# A minibinder against a DUF3131 domain-containing protein

The target was a DUF3131 domain-containing protein from Enterobacteriaceae, possibly a single domain of the full protein. Its site was a mostly helical surface, with nonpolar patches set among polar side chains and bordered by loops.

Target sequence: GARVAWQYYVNNTQPNGLANAHDGEPWLSLWSVGSYLFAVVAAEQLHIVTAAEGDERIAAALFTLGQLPLNAQGLPAAQYHADTLHILGNPDSSAIGMGRLLTALQTLLWRYPQHAAAVRDLFNQWRVGALISNSPASQAAAPLHHWALA

Starting binder, 88 residues: NDEKKELLEILKNYLKEYFEKTGKKDDGRIDKLIDRILKSDASTDEIKDLIFTIKFVLKMAEKDDDEDDDEVIEVVAEQLEIFLKFFQ

Backbone model:
Amino acid sequence: GARVAWQYYVNNTQPNGLANAHDGEPWLSLWSVGSYLFAVVAAEQLHIVTAAEGDERIAAALFTLGQLPLNAQGLPAAQYHADTLHILGNPDSSAIGMGRLLTALQTLLWRYPQHAAAVRDLFNQWRVGALISNSPASQAAAPLHHWALA
Amino acid sequence: NDEKKELLEILKNYLKEYFEKTGKKDDGRIDKLIDRILKSDASTDEIKDLIFTIKFVLKMAEKDDDEDDDEVIEVVAEQLEIFLKFFQ
Repeated sequence: GARVAWQYYVNNTQPNGLANAHDGEPWLSLWSVGSYLFAVVAAEQLHIVTAAEGDERIAAALFTLGQLPLNAQGLPAAQYHADTLHILGNPDSSAIGMGRLLTALQTLLWRYPQHAAAVRDLFNQWRVGALISNSPASQAAAPLHHWALA
Repeated sequence: NDEKKELLEILKNYLKEYFEKTGKKDDGRIDKLIDRILKSDASTDEIKDLIFTIKFVLKMAEKDDDEDDDEVIEVVAEQLEIFLKFFQ
């Protein structure tokens, strides 16, 4: 059950705090990082890990997400080498992968105020509001909830 | 509660536009999830955050002709289900 699913992440987390997309394969995707963050939250809620371990894992993942090279549009690419963080293949981002990752990051904003500043920094770094707006300059660095109505 | 209704109608309109552009149909699943969000303990700020992530996915998918529309719809449904787990 849940402990078996969690054991995958125990076995496949890189020293930088991000998890591989597949067992034993040294690459990751935006989808897989989002899935990892959900798994950490779930493992804490199910008492598979302590709150302290959950916080450490989330903090490490958020820090490393901030180190990702961005594509020409200022967004994360769809895939990266898991250990070097070099862009893997096509530098285009992924709607599906970013959707998963942003949803995971938003659960951290909603439930983990200790991580909220780091999440907001990522959203600002990635200029997420600029993609949504017809006037990207006016939306830069806006708070997340402000961008929902732009 | 009136603000929540307005926000969720905005979300329904974004999704209606996407379904019309792609020719896809919602079997009522997404509307039911949105109705449950109206009844939830979620604040208007949390609903705005939800709308933002759904808008982002839809806008990204609109710009990528190779994106699978059925898979995009499943991601949106998942976002709504996850939201409900936190605010139900």

All structures and binding effects described here were computed, not measured.

The binder began with its third and fourth helices against the target. Helix 3 lay across the target's Gln106, Leu102, Leu131 and Ile132, while helix 4 ran from the target's Ile96 past Thr103 to Trp110. Each design was made from the best one so far, the working design, and compared with it.

## Helix 3 and the connecting loop

The model suggested that changing isoleucine 51 to threonine left affinity about where it was. Ile51 had rested against the target's Ala148, whereas threonine found no lasting partner, so that contact seemed dispensable. The edit was not kept.

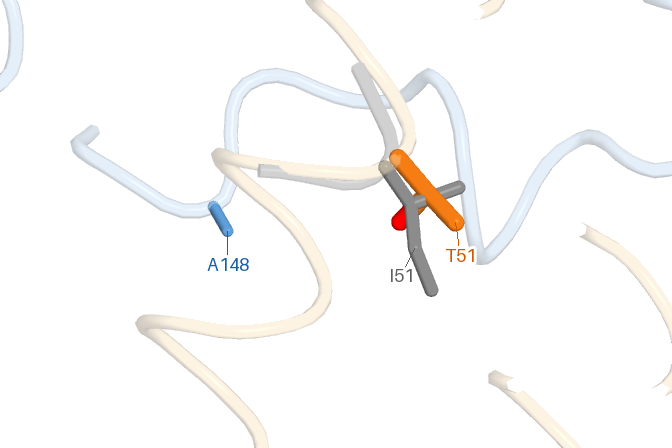
Isoleucine 51 to threonine near the target's Ala148, with the old side chain gray, the new one orange and target residues blue, as in all the close-ups. Each close-up shows one of several predicted models, with close polar atoms joined by dashes; some don't hold up in repeat predictions, and the text doesn't count them.

When glutamate 67 was changed to methionine, predicted binding stayed put. Both side chains reached from the binder's loop to the target's Ile96, and making the contact more hydrophobic brought no evident gain. Glutamate stayed.

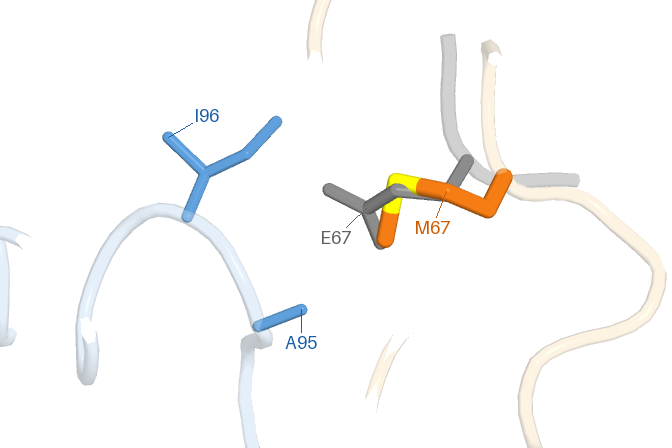
Glutamate 67 to methionine, with the target's Ala95 and Ile96.

Changing valine 57 to alanine left a far weaker binder in the prediction, one that could no longer be placed reliably on the target. Val57 had only grazed the target's Ala95 and Gly99, which hardly explained the loss. It may have supported the binder's own helix packing, and it was retained.

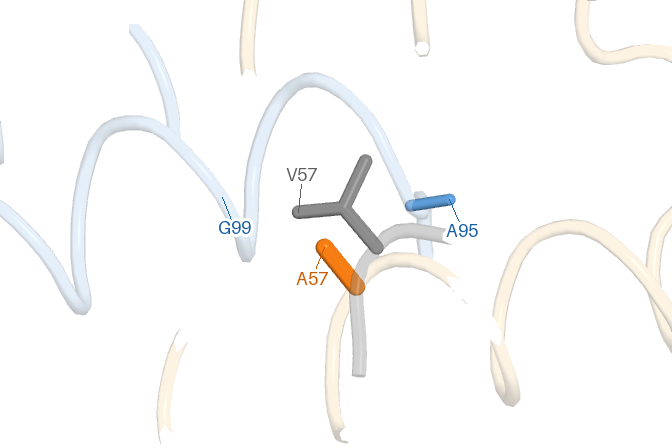
Valine 57 to alanine, with the target's Ala95 and Gly99.

According to the model, changing threonine 53 to isoleucine raised affinity. Thr53 had lain against the target's Leu102 and Gln106, hydrogen bonding to the latter. Isoleucine gave up that bond but kept both neighbors and reached the target's Leu144, while the binder's Asp49 gained a hydrogen bond to Gln106. A larger nonpolar side chain probably suited the leucines better, with aspartate satisfying the glutamine. This became the working design.

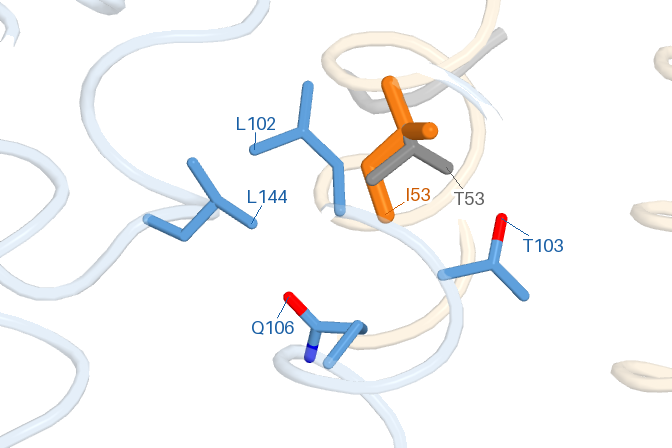
Threonine 53 to isoleucine, with the target's Leu102, Thr103, Gln106 and Leu144.

## The Leu131 patch and the Trp110 end

With methionine 60 changed to leucine and phenylalanine 86 to isoleucine, predicted binding went up. Met60 had stretched toward the target's Leu75, Ser93 and Ser94; leucine sat more compactly among Ala95, Met98 and Leu131, a plausible match for a branched hydrocarbon. Ile86 kept phenylalanine's contacts with the target's Thr107, Trp110 and Arg111, though not its backbone hydrogen bond to Arg111. The credit could not be divided, and both edits were carried forward.

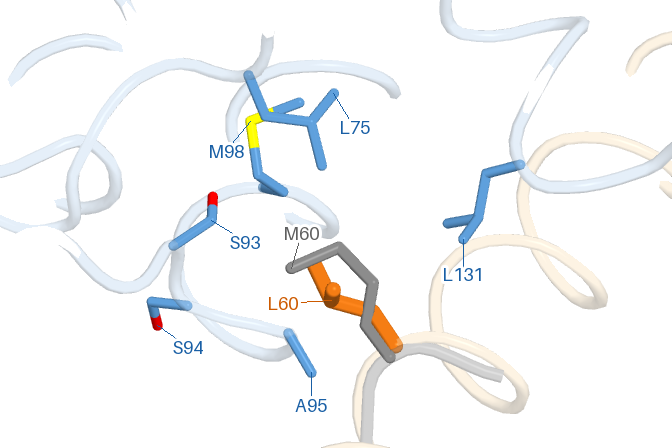
Methionine 60 to leucine, with the target's Leu75, Ser93, Ser94, Ala95, Met98 and Leu131.

Changing aspartate 49 to alanine and phenylalanine 52 to asparagine left a much weaker predicted binder, in a shifted pose. Asp49 had hydrogen bonded to the target's Gln106, Trp110 and His145, which a methyl group could not do. Phe52 had covered a broad patch including the target's Val128, Ile132, Leu144 and Trp147; asparagine reached only Ile132 and Trp147, hydrogen bonding to the latter. Either loss could have been responsible, and neither edit was kept.

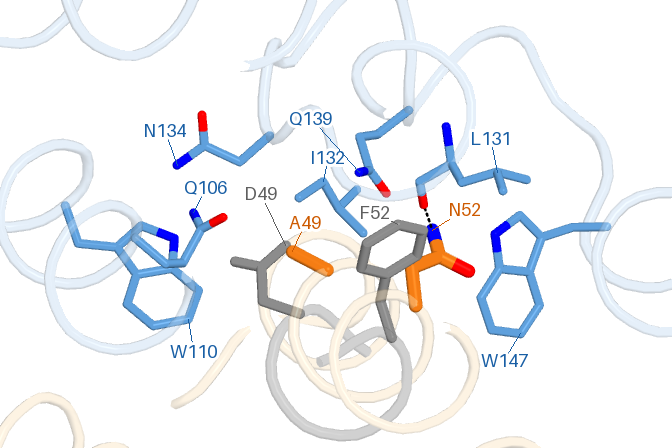
Phenylalanine 52 to asparagine and aspartate 49 to alanine, with target residues including Gln106, Trp110, Ile132 and Trp147.

The model put affinity about level after isoleucine 86 was changed to valine. The shorter side chain lost the target's Thr107 and Trp110 but stayed against Arg111, to which its backbone now hydrogen bonded. The position apparently tolerated less bulk, though isoleucine remained.

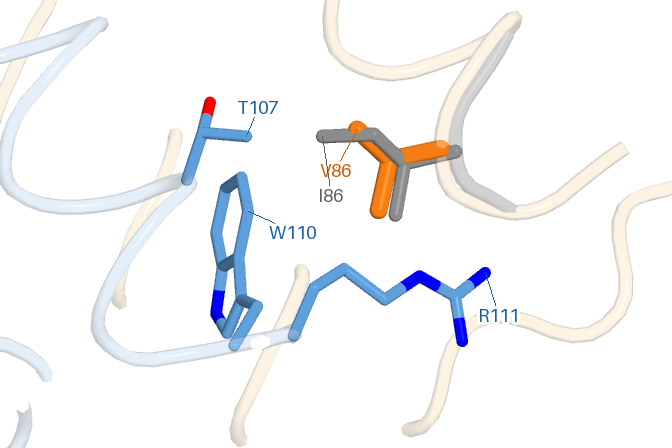
Isoleucine 86 to valine, with the target's Thr107, Trp110 and Arg111.

When lysine 48 was changed to arginine, leucine 60 to glutamine and glutamine 79 to asparagine, computed binding fell steeply. Arg48 left the target's His145 and Ala148. Asn79 kept the hydrogen bond to the target's Thr103 but lost the one to the Gly99 backbone. Gln60 held only the target's Ala95, giving up Met98 and Leu131. An amide on that greasy patch was a likely cost, though it was not tested alone. All three edits were dropped.

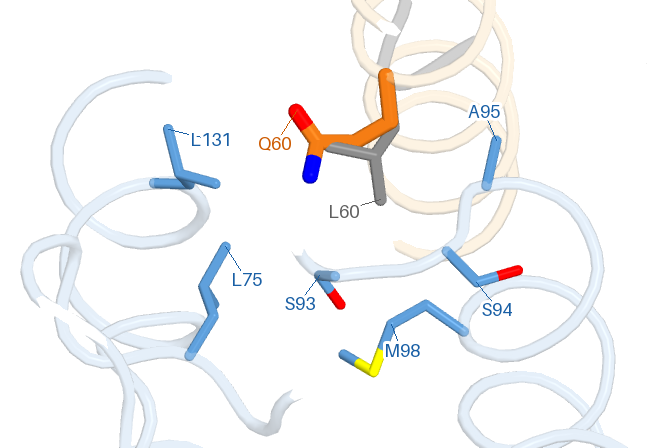
Leucine 60 to glutamine, with target residues including Ala95, Met98 and Leu131.

Changing phenylalanine 52 to threonine and glutamate 71 to glutamine gave a binder predicted to be weaker. Gln71 touched the target's Ile96 just as glutamate had. Thr52, however, merely brushed the target's Val128 and Gly129, with no hold on Ile132 or Trp147. The pose moved, and the binder's Leu7 and Ile10 came off the target's Leu149. Position 52 seemed the likelier cause, and the pair was discarded.

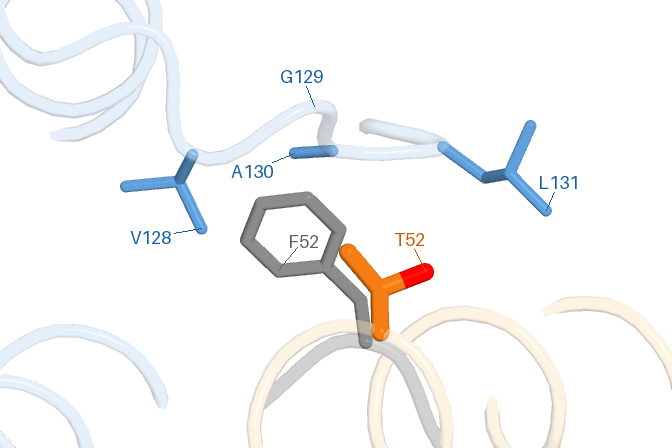
Phenylalanine 52 to threonine, with the old binder laid onto the new pose and the target's Val128, Gly129, Ala130 and Leu131.

In the model, changing glutamate 46 to aspartate, leucine 60 to phenylalanine and glutamate 67 to valine lowered affinity. The shorter Asp46 scarcely reached the target's Trp110, and the binder's Asp49 lost its hydrogen bond to that residue. Phe60 spread toward the target's Leu75, Ser93 and Ser94 and missed Met98, much as methionine had. Val67 kept the target's Ile96 but lost Ala95. No single cause stood out, and the working design was unchanged.

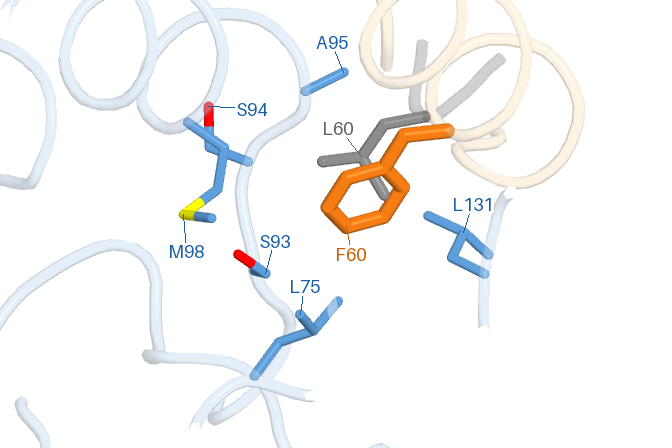
Leucine 60 to phenylalanine, with the target's Leu75, Ser93, Ser94, Ala95, Met98 and Leu131.

With phenylalanine 52 changed to methionine, leucine 60 to asparagine and phenylalanine 83 to tyrosine, predicted binding dropped sharply. Met52 kept the target's Ile132 and Trp147 and added Leu131, but covered less than the ring had. Tyr83 stayed on the target's Trp110 and added Thr103. Asn60, like glutamine earlier, retained only the target's Ala95, again suggesting that an amide fitted poorly there. None of the edits was kept.

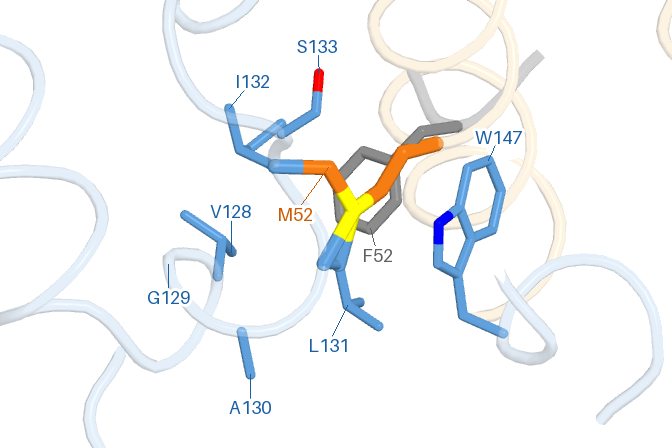
Phenylalanine 52 to methionine, with target residues including Val128, Leu131, Ile132 and Trp147.

Changing leucine 60 to valine and isoleucine 86 to methionine left a far poorer binder by prediction. Met86 had the same target neighbors as isoleucine. Val60 lay against the target's Ser93, Ser94 and Ala95, apparently too short for Met98 and Leu131, so being nonpolar may not have been enough. The binder's Asp49 also lost its bond to the target's Trp110. Both edits were set aside.

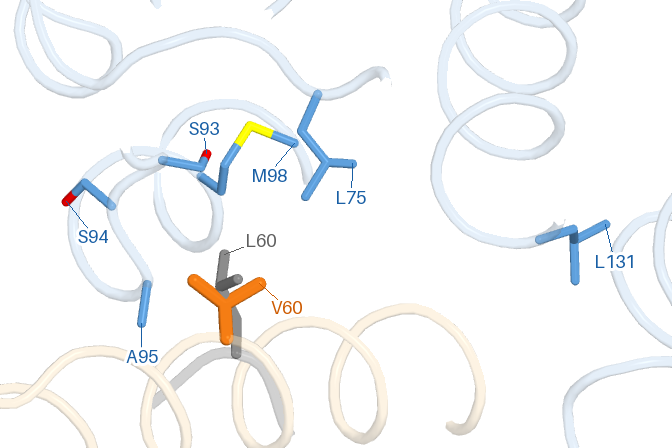
Leucine 60 to valine, with target residues including Ser93, Ser94, Ala95, Met98 and Leu131.

## Around Trp147 and the middle of the site

The model suggested that changing lysine 48 to glutamate, phenylalanine 52 to asparagine and glutamine 79 to alanine left affinity higher than before. Yet each edited residue made less contact. Glu48 left the target's His145 and Ala148 and only skimmed His146, Asn52 kept just Ile132 and Trp147, and Ala79 gave up the hydrogen bonds to Gly99 and Thr103. Elsewhere, the binder's Lys59 gained the target's Ile132, and its Glu67 bonded to the backbone of the target's Ala95.

These contacts did not readily explain the gain, and no edit could claim it alone. Since Asn52 was tolerated here, its earlier poor showing may have owed more to the accompanying loss of Asp49. All three edits entered the working design.

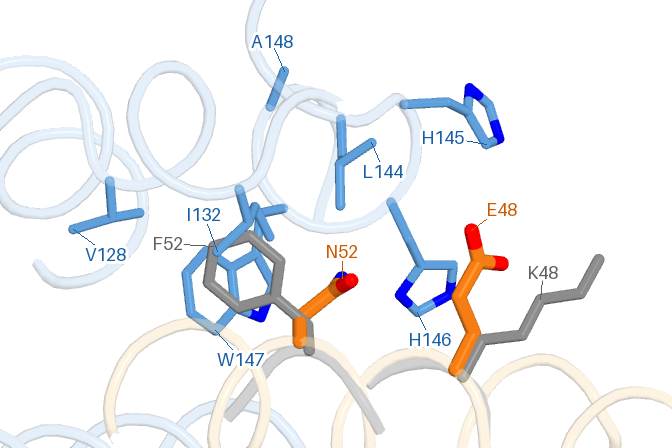
Phenylalanine 52 to asparagine and lysine 48 to glutamate, with target residues including Ile132, His145, His146, Trp147 and Ala148.

When glutamate 48 was changed to asparagine, valine 57 to alanine and leucine 60 to phenylalanine, predicted binding fell a long way, with no dependable pose to inspect. Val57 had been resting on the target's Ala95, and Leu60 on Ala95, Met98 and Leu131. Alanine at 57 had done similar damage alone, making it the leading suspect. The design was dropped.

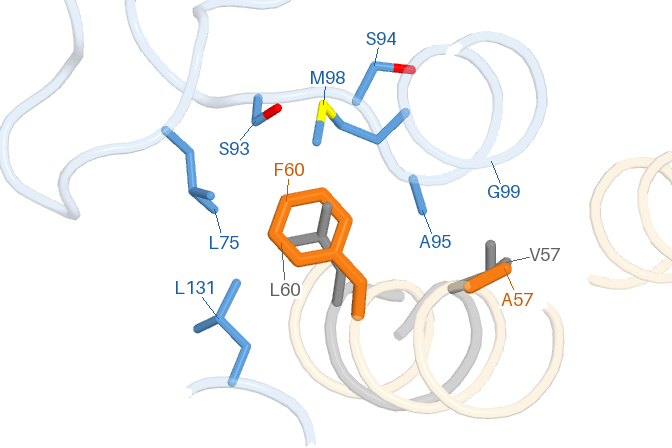
Leucine 60 to phenylalanine and valine 57 to alanine, with target residues including Ala95, Met98, Gly99 and Leu131.

Changing asparagine 52 to tyrosine, alanine 79 to leucine and isoleucine 86 to methionine produced a much weaker binder in the model. Tyr52 added the target's His145 to Ile132 and Trp147, Leu79 settled on Thr103, and Met86 kept its neighbors and gained a backbone hydrogen bond to Arg111. These fuller contacts did not account for the decline. Met86 had now appeared in two poor designs, but never alone. The edits were not retained.

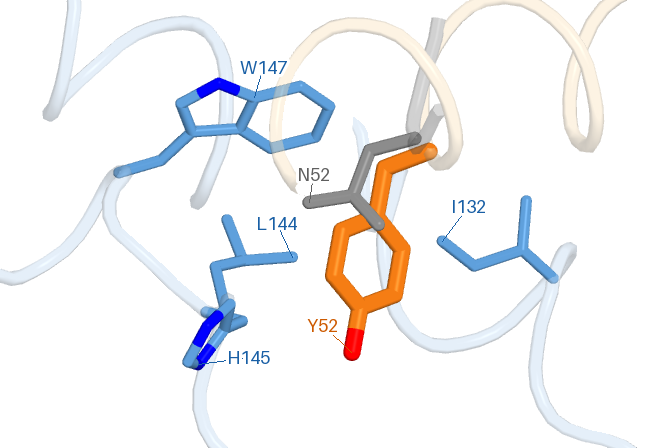
Asparagine 52 to tyrosine, with the target's Ile132, Leu144, His145 and Trp147.

## Arg100, Ile96 and Gln106

By the model's estimate, changing glutamate 78 to lysine left affinity essentially unaltered. Glu78 had formed a salt bridge with the target's Arg100, which lysine hardly touched. Even reversing the charge cost nothing evident, perhaps because water competed for the pair. Glutamate stayed.

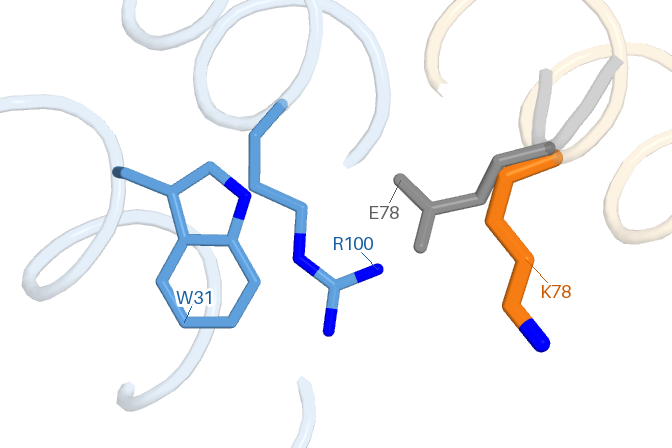
Glutamate 78 to lysine, with the target's Trp31 and Arg100.

With glutamate 46 changed to leucine, glutamate 67 to tryptophan and glutamate 78 to isoleucine, computed binding went far down. Leu46 nearly lost the target's Trp110, Trp67 gave up Ser94 and the bond to the Ala95 backbone, and Ile78 traded Arg100 for Phe38. The pose shifted, and the binder's Asp49 lost its hydrogen bonds to the target's Gln106 and Trp110. The new hydrophobic groups may have favored a placement that broke this polar anchor. All were discarded.

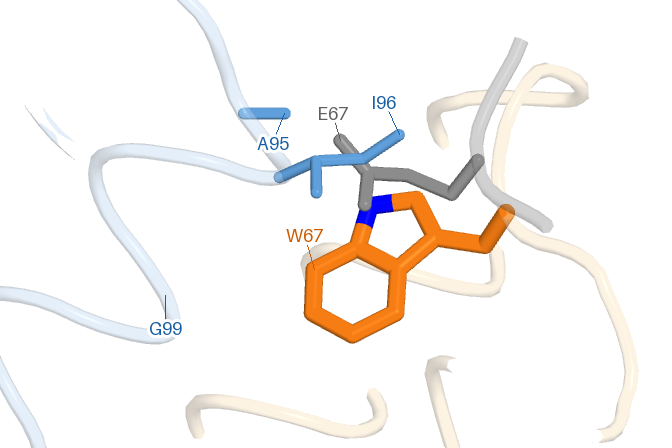
Glutamate 67 to tryptophan, with the old binder laid onto the new pose and the target's Ala95, Ile96 and Gly99.

Changing glutamate 71 to lysine left an equally good binder, as predicted, give or take. Either side chain lay against the target's Ile96, presumably through its hydrocarbon stem, so the charge at the tip mattered little. The edit was not adopted.

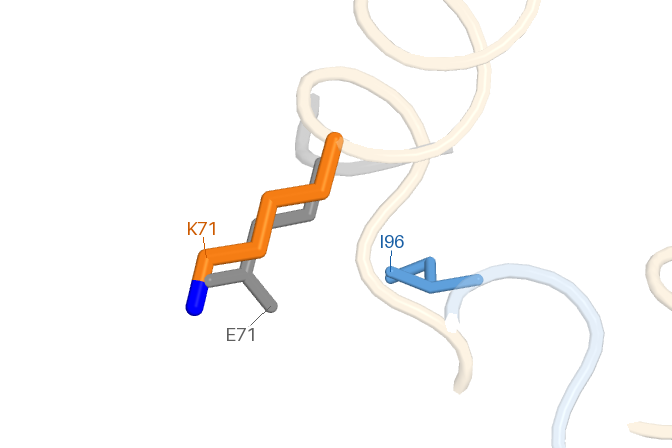
Glutamate 71 to lysine, with the target's Ile96.

The model suggested that changing aspartate 49 to tyrosine left affinity far lower than before. Asp49 had hydrogen bonded to the target's Gln106, Trp110 and His146. The tyrosine ring lay against Gln106, Leu109 and Phe123 and made none of those bonds. As this edit came alone, it gave the clearest sign that a small hydrogen bond acceptor belonged here. Aspartate was retained.

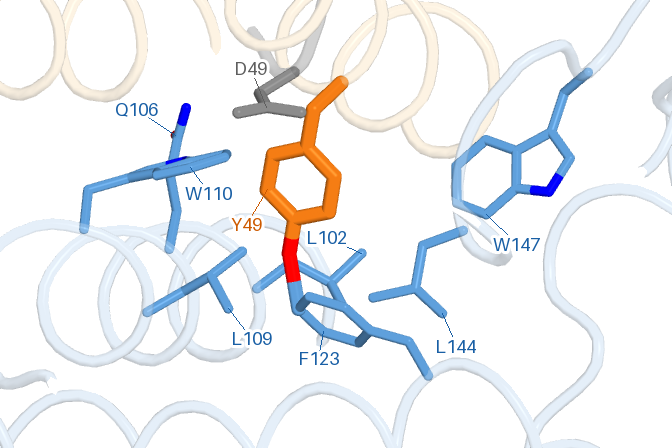
Aspartate 49 to tyrosine, with target residues including Gln106, Leu109, Trp110 and Phe123.

## What the target wanted

The best design overall carried six edits: lysine 48 to glutamate, phenylalanine 52 to asparagine, threonine 53 to isoleucine, methionine 60 to leucine, glutamine 79 to alanine and phenylalanine 86 to isoleucine. It was predicted to bind far better than the starting binder, with a confidently modelled interface.

Final binder: NDEKKELLEILKNYLKEYFEKTGKKDDGRIDKLIDRILKSDASTDEIEDLINIIKFVLKLAEKDDDEDDDEVIEVVAEALEIFLKIFQ

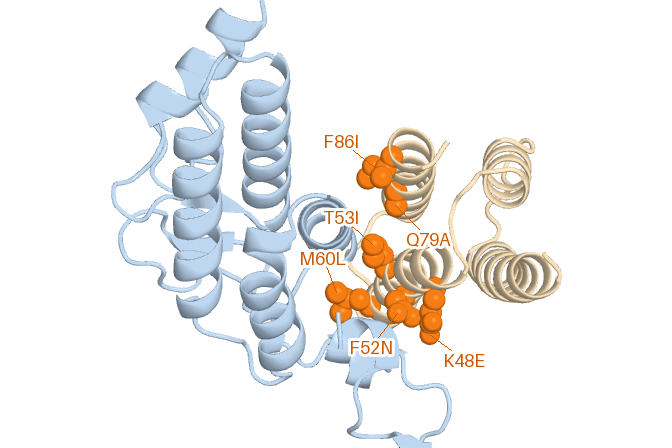
The whole final complex, with the target pale blue, the binder pale orange and side chains that differ from the start as orange spheres.

The predictions favored a polar anchor beside a nonpolar stripe on the binder's helix 3. The anchor was Asp49, bonded to the target's Gln106, Trp110 and His146. The stripe needed isoleucine at 53 against the target's Leu102, valine at 57 and, on less direct evidence, leucine at 60 against the target's Met98 and Leu131. The binder's Phe56 lay broadly across this surface but was never varied. Position 52 could be as small as asparagine while still touching the target's Ile132 and Trp147.

On helix 4, the predictions accepted isoleucine or valine at 86, beside the target's Arg111, and alanine at 79 in combination with other edits. They were largely indifferent to charge at 71 and 78 and to the individual edits at 51 and 67. They argued most clearly against shrinking Val57 or replacing Asp49, and more tentatively against amides, valine or phenylalanine at 60, methionine at 86, and several new hydrophobic groups at once in place of the binder's glutamates.